Substitutions in a nanobody designed against an Orientia tsutsugamushi protein

The target is a tetratricopeptide repeat family protein from Orientia tsutsugamushi, or possibly one domain of it.

Target sequence: MKNMCKKLAIILSLILLNTPAIVAEQSIQQNPIQDRAILAKEYFNIGSSFLRLKKYHEAIENFDIAIKYDPSYASAYNSKGIALADLESH

Starting nanobody, numbered sequentially along the chain: QVQLVESGGGLVQAGGSLRLSCTASGYSLSGYDLAWYRQAPGKERELVAAILVPGITYYADSVKGRFTISRDNTKNTVSLQMDSLKPEDTAVYYCNADLIPPGTVEGRDFWGQGTQVTVSS

Every structure and outcome described here is a computed prediction, and none rests on measurement.

1. Phenylalanine in place of Gly107, in the binder's CDR3, is inferior by the score to the starting design, which serves as the first parent. The glycine hydrogen-bonds through its backbone to the target's Arg52, whereas the variant cannot be placed on the target with confidence. A large ring may not fit where the main chain comes so close to the arginine. Glycine stays.

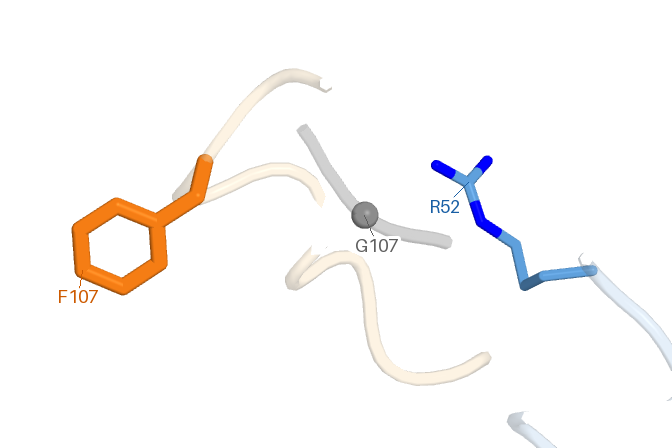
Phenylalanine in place of Gly107 near target Arg52, laid onto the parent's pose, with the old side chain gray, the new one orange and the target's residues blue, as in all close-ups. Each close-up shows one of several predicted models, with close polar atoms joined by dashes; some don't hold up in repeat predictions, and the text doesn't count them.

2. Asparagine in place of Asp33 in CDR1, with tyrosine in place of Gly103 and threonine in place of Val105 in CDR3, is predicted to bind far more tightly. Asn33 preserves the hydrogen bond to target Ser49, and Thr105, similar in shape to valine, still rests against target Ser48 and Leu51. Where Gly103 only grazed target Phe44 and Asn45, Tyr103 lies against Lys41 and Asn45 and forms a backbone hydrogen bond to the latter. This added contact is a plausible source of the gain, but the three effects cannot be separated. The variant becomes the parent.

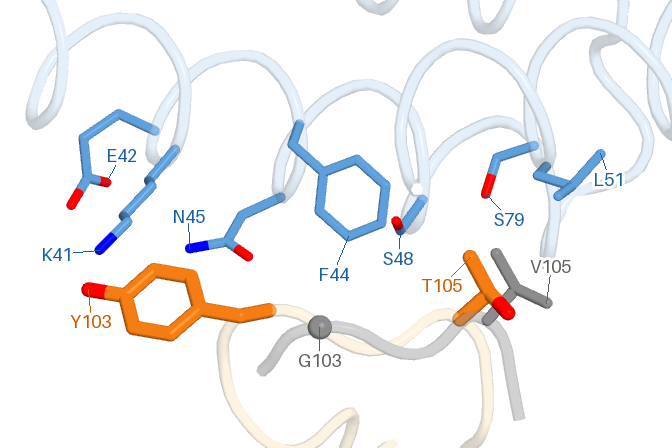
Threonine in place of Val105 and tyrosine in place of Gly103, with target residues including Lys41, Asn45, Ser48 and Leu51.

3. Leucine in place of Ile100, in CDR3, scores about level with the parent. Isoleucine packs against target Ser49 and Arg52, and leucine reaches both of these as well as Ser48. The two side chains are hydrophobic isomers that appear to fill this space comparably well here. The substitution is not carried forward.

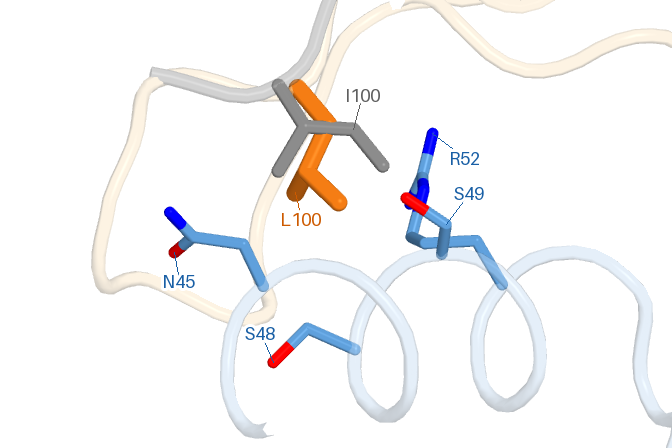
Leucine in place of Ile100, with target Asn45, Ser48, Ser49 and Arg52.

4. With alanine in place of Pro102, also in CDR3, predicted binding is essentially unchanged. Either residue merely brushes target Asn45. Proline restricts the backbone more than alanine does, but that restraint seems dispensable when nothing else is altered. The parent is retained.

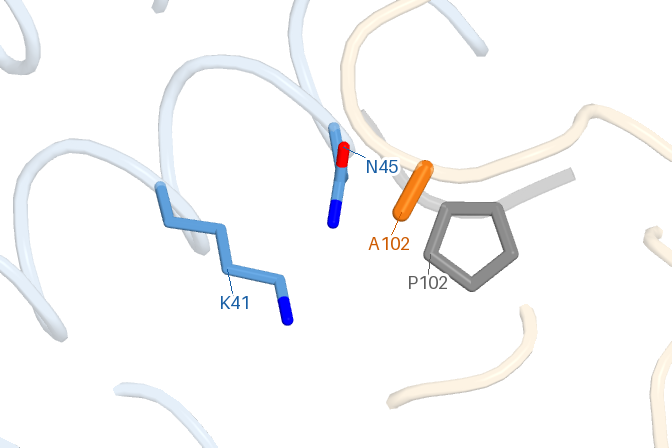
Alanine in place of Pro102, with target Lys41 and Asn45.

5. Glutamate in place of Asp109, late in CDR3, is computed to be neutral. The substitution keeps the negative charge and extends its reach by one methylene group, yet both acids make only marginal contact with target Arg52. The extra length yields no salt bridge, and aspartate remains.

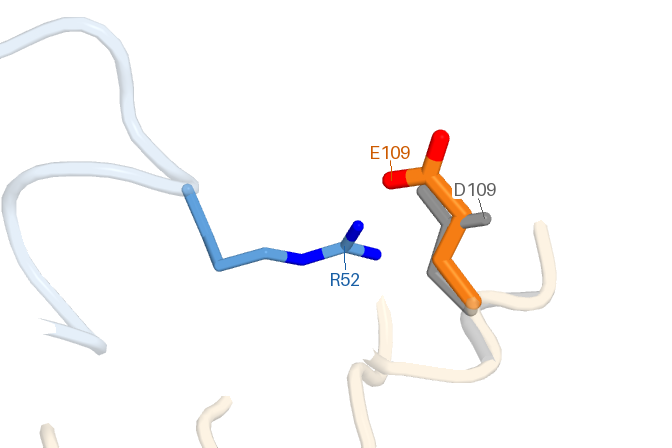
Glutamate in place of Asp109, with target Arg52.

6. Glutamine in place of Asp98, near the start of CDR3, is predicted to bind far more weakly. The aspartate forms a salt bridge with target Arg52, while the uncharged glutamine only skims target Arg52 and Leu53. The binder's Ala50 also loses its packing against that leucine. Binder Asp109 takes up a salt bridge with the arginine, but this does not make up the loss, suggesting that the location of the charge matters as well as its presence. Asp98 is kept.

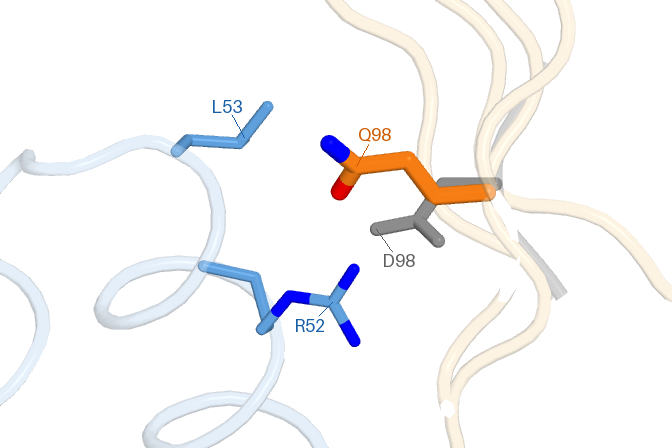
Glutamine in place of Asp98, with target Arg52 and Leu53.

7. Phenylalanine in place of Tyr32 in CDR1, combined with leucine in place of Ile100 and alanine in place of Pro102, is inferior by the score. Neither aromatic residue at 32 touches the target consistently. Leu100 contacts target Ser48 and Ser49 but gives up Arg52, and Ala102 loses the proline's light touch on Asn45. Two backbone hydrogen bonds also disappear, from binder Tyr103 to target Asn45 and from binder Thr104 to target Ser48. Both CDR3 substitutions are neutral singly, so the cost may come from their combination or from an indirect effect of Phe32. The parent stands.

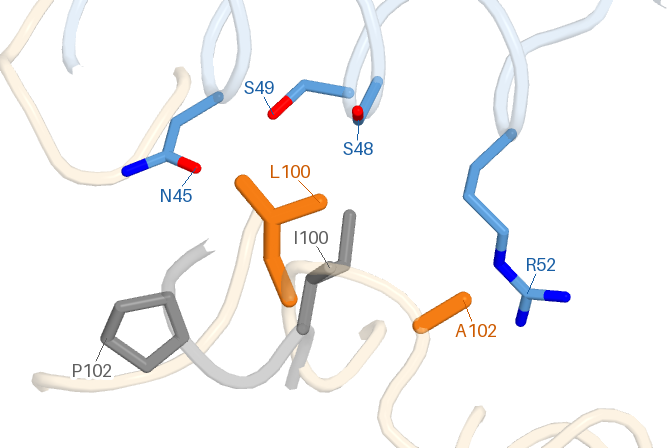
Leucine in place of Ile100 and alanine in place of Pro102, with target Asn45, Ser48, Ser49 and Arg52.

8. Methionine in place of Leu52 in CDR2, proline in place of Ile100 and alanine in place of Thr105 are together computed to be highly unfavorable. Met52 still meets target Ser49 and Phe50, but Pro100 only grazes Ser49, and the short Ala105 no longer holds Ser48 or Leu51. The binder shifts, so that its Tyr103 loses target Lys41 and the hydrogen bond to Asn45, and its Ala50 leaves target Leu53. New packing of binder Asp98 on target Arg52 and binder Pro101 on target Ser48 does not compensate. Reduced CDR3 contact probably contributes, although no single substitution can be blamed. None is kept.

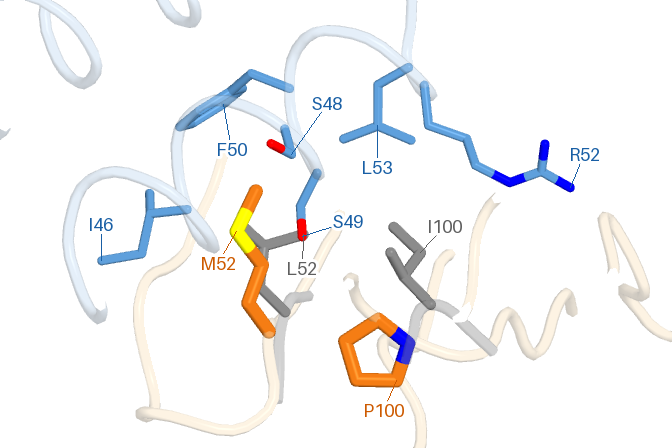
Methionine in place of Leu52 and proline in place of Ile100, with target residues including Ser49, Phe50 and Arg52.

9. Tyrosine in place of Gly107 is far inferior by the score. Its side chain lies against target Arg52, but the glycine's backbone hydrogen bond to that residue is gone. The loss extends along the binder's loop: Tyr103 and Thr104 give up their backbone hydrogen bonds to target Asn45 and Ser48, and Thr105 stops packing on Ser48. Aromatic rings often pair well with arginine, yet making room for one here appears to unseat CDR3. The parent is unchanged.

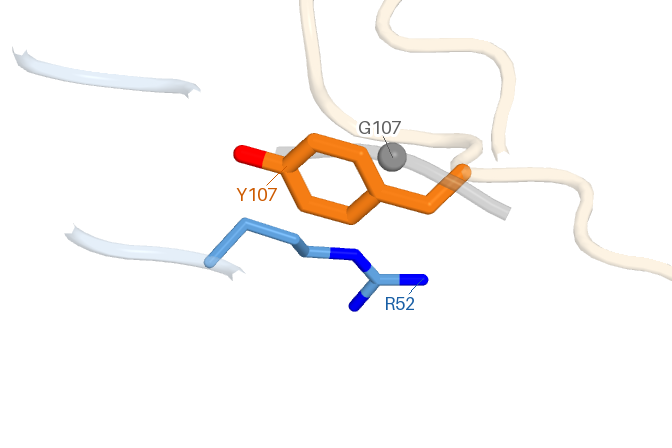
Tyrosine in place of Gly107, with target Arg52.

10. With aspartate in place of Gly107, the nanobody is predicted to bind much more weakly. Although its charge complements target Arg52, the aspartate makes no lasting target contact, and the backbone hydrogen bond is lost. The pose moves, separating binder Ile100 from target Ser49 and Arg52, and binder Tyr103 from target Lys41. Backbone geometry seems to count for more than charge at this position, and glycine is retained.

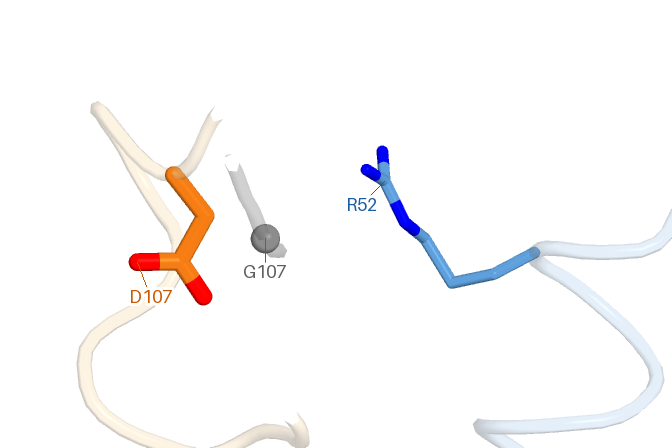
Aspartate in place of Gly107, with target Arg52.

11. Arginine in place of Pro101, in CDR3, is superior by the score. Neither residue is in sustained contact with the target, and the one gain lies elsewhere, as binder Asp98 now packs against target Arg52 in addition to forming its salt bridge. Removing the proline may let the loop settle differently, but the contacts do not establish the cause. This variant is the new parent.

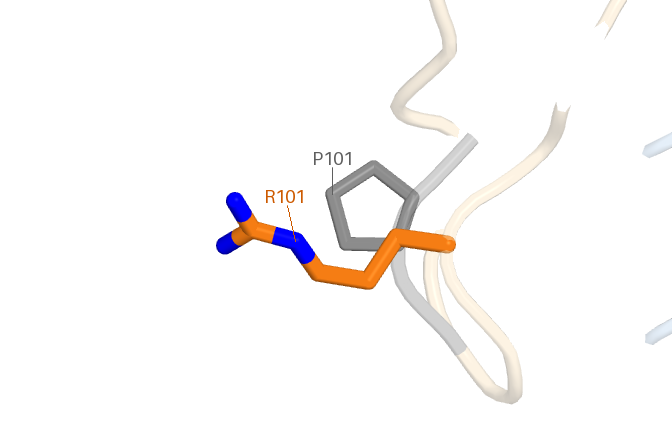
Arginine in place of Pro101, with no target residue near enough to be drawn.

12. Phenylalanine in place of Leu52, serine in place of Thr105 and methionine in place of Arg108 in CDR3 give a variant computed to be strongly unfavorable. In the parent, Leu52 sits against target Ser49 and Phe50, Thr105 against Ser48 and Leu51, and Arg108 lightly against Arg52. The variant has no reliable pose to compare. Crowding by the ring or loss of the threonine's methyl group could contribute, as could the removed charge, and all three substitutions are dropped.

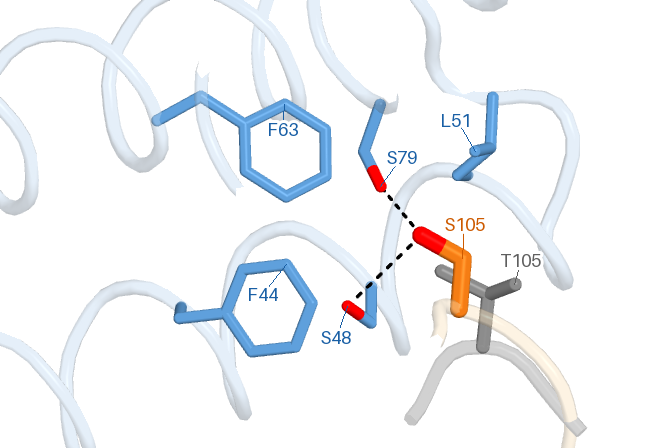
Serine in place of Thr105, with target residues including Phe44, Ser48 and Leu51.

13. Alanine in place of Gly107 is predicted to bind far more weakly, though it adds only a methyl group. Packing against target Arg52 replaces the backbone hydrogen bond, and the binder changes position. Its Asp98 no longer packs on the arginine, and its Thr104 and Thr105 lose their respective hydrogen bond and packing with target Ser48. Since small, acidic and aromatic side chains all carry a cost, the loop probably needs the close approach or backbone angles that glycine allows. Gly107 stays.

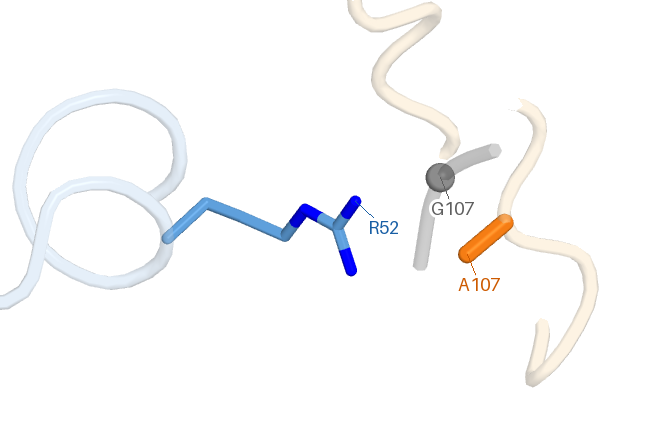
Alanine in place of Gly107, with target Arg52.

14. Lysine in place of the binder's Leu52 scores far below the parent. Leucine supplies a nonpolar surface to target Ser49 and Phe50, whereas the lysine variant finds no dependable binding position. A likely reason is the cost of burying a charged amino group beside the phenylalanine. Leucine is kept.

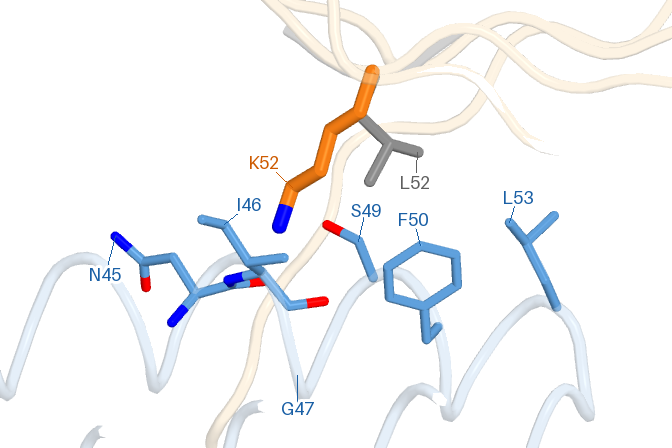
Lysine in place of Leu52, laid onto the parent's pose, with target residues including Ile46, Ser49, Phe50 and Leu53.

15. Valine in place of Pro54 in CDR2, with valine in place of Tyr103 and tryptophan in place of Glu106 in CDR3, is computed to be very unfavorable. In the parent, Pro54 and Glu106 only brush target Ile46 and Arg52, respectively, while Tyr103 packs on target Lys41 and Asn45 and bonds to Asn45 through its backbone. No trustworthy pose emerges for the variant. Losing the tyrosine's broad surface is a reasonable suspect, but the other two substitutions may also disturb their loops. The parent carries on.

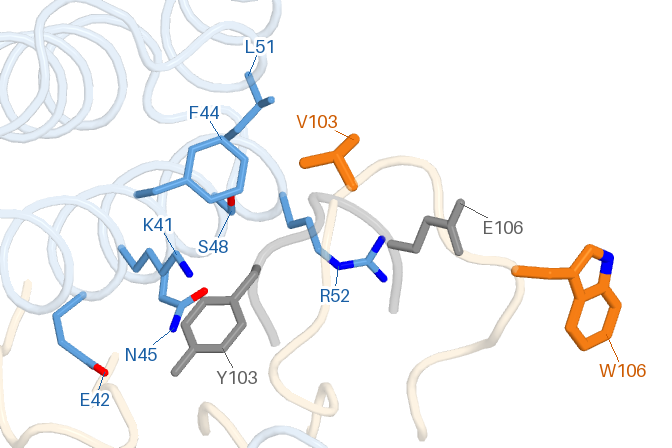
Valine in place of Tyr103 and tryptophan in place of Glu106, laid onto the parent's pose, with target residues including Lys41, Asn45 and Arg52.

16. Isoleucine in place of Leu52, valine in place of Ile100 and arginine in place of Gly107 make a variant that is far inferior by the score. Ile52 adds target Leu53 to the leucine's contacts, while the smaller Val100 keeps target Arg52 but loses Ser49. Arg107 trades the backbone hydrogen bond for packing on target Arg52, bringing two positive charges together. In the shifted pose, binder Pro54 gains target Ile46, but binder Tyr103 loses its hold on target Lys41 and Asn45. The single substitutions at 107 suggest that losing glycine could account for much of this. None of the three is adopted.

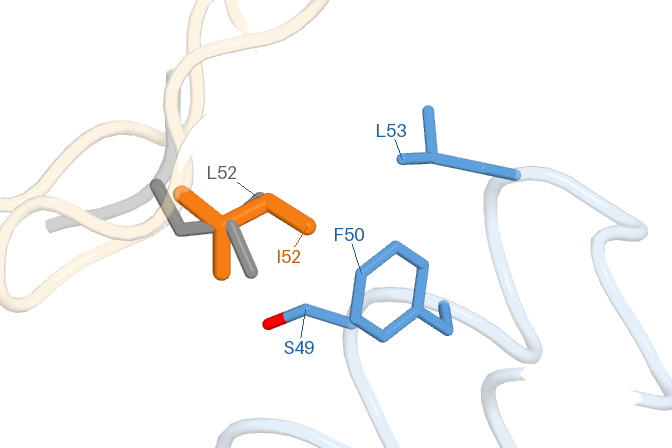
Isoleucine in place of Leu52, with the parent laid onto the new pose, beside target Ser49, Phe50 and Leu53.

17. Leucine in place of Ile100, now in the parent carrying Arg101, is predicted to bind more tightly. Packing at this position moves from target Ser49 and Arg52 to Asn45 and Ser48, and binder Pro54 comes to rest against target Ile46. The same substitution is neutral in variant 3, where proline occupies position 101, so the neighboring residue may govern how well leucine fits along the target helix. This variant takes over as the parent.

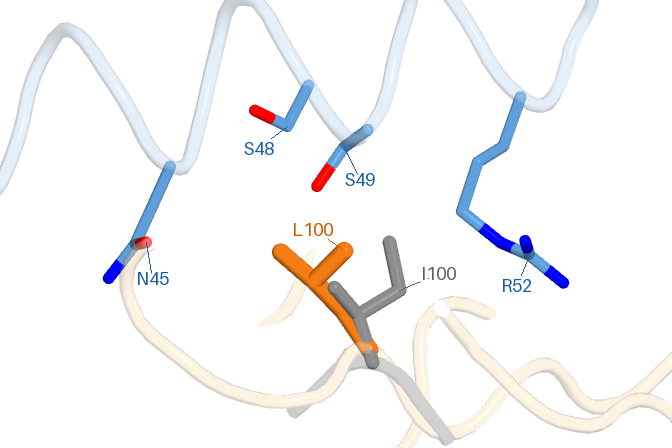
Leucine in place of Ile100, with target Asn45, Ser48, Ser49 and Arg52.

18. Tyrosine in place of Asn33, leucine in place of Pro102 and glutamate in place of Thr104 are jointly computed to be highly unfavorable. The parent's Asn33 hydrogen-bonds to target Ser49, its Pro102 lightly touches Asn45, and its Thr104 makes a backbone hydrogen bond to Ser48. The variant's placement is too uncertain to assign contacts. All three new side chains are larger and may crowd the helix, but their individual effects are unknown. The parent is retained.

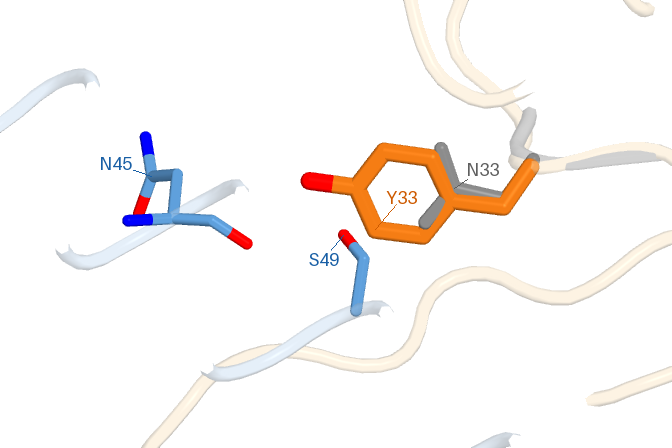
Tyrosine in place of Asn33, laid onto the parent's pose, with target Asn45 and Ser49.

The best design overall is variant 17, which differs from the start by carrying Asn33, Leu100, Arg101, Tyr103 and Thr105. It is far superior to the starting nanobody by the score, and its interface is predicted with confidence.

Final sequence: QVQLVESGGGLVQAGGSLRLSCTASGYSLSGYNLAWYRQAPGKERELVAAILVPGITYYADSVKGRFTISRDNTKNTVSLQMDSLKPEDTAVYYCNADLLRPYTTEGRDFWGQGTQVTVSS

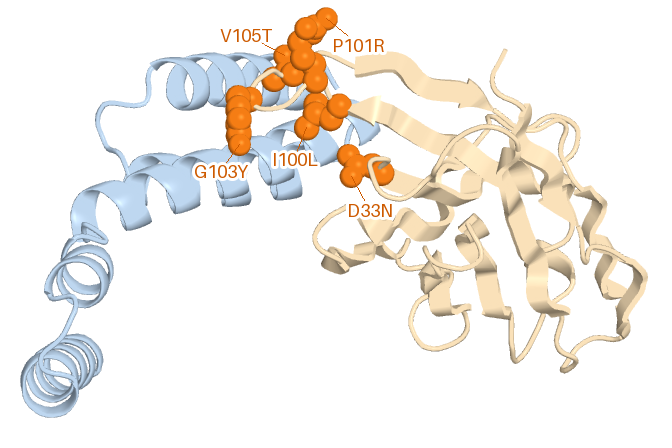
The whole final complex, with the target pale blue, the binder pale orange and the side chains that differ from the start as orange spheres.

The predictions favor a binder that fits closely along the target helix running from Lys41 to Leu53. Target Arg52 calls for a well-placed acid, supplied by binder Asp98, and a backbone hydrogen bond from binder Gly107. The rest of CDR3 does best with leucine at 100 against target Asn45 and Ser48, together with arginine at 101, which acts without steady target contact. The favored loop also has tyrosine at 103 against target Lys41 and Asn45, threonine at 105 against target Ser48 and Leu51, and backbone hydrogen bonds from 103 and 104. Tyr103 and Thr105 enter together with Asn33, so their separate benefits remain unresolved.

Outside CDR3, the models favor a small polar residue at binder position 33 to hydrogen-bond with target Ser49, and nonpolar cover for target Ile46 and Phe50 from binder Leu52, Pro54 and Ile56. Binder Tyr58 packs on target Phe50, Lys55 and Glu58 and hydrogen-bonds to Lys55, while the framework's Leu47 covers target Leu53 and Lys55, though positions 47, 56 and 58 of the binder are untested. In the binder, the predictions argue against adding a side chain at 107, removing the acid at 98, placing a positive charge at 52, or making any change that pulls the CDR3 backbone away from target Asn45, Ser48 and Arg52.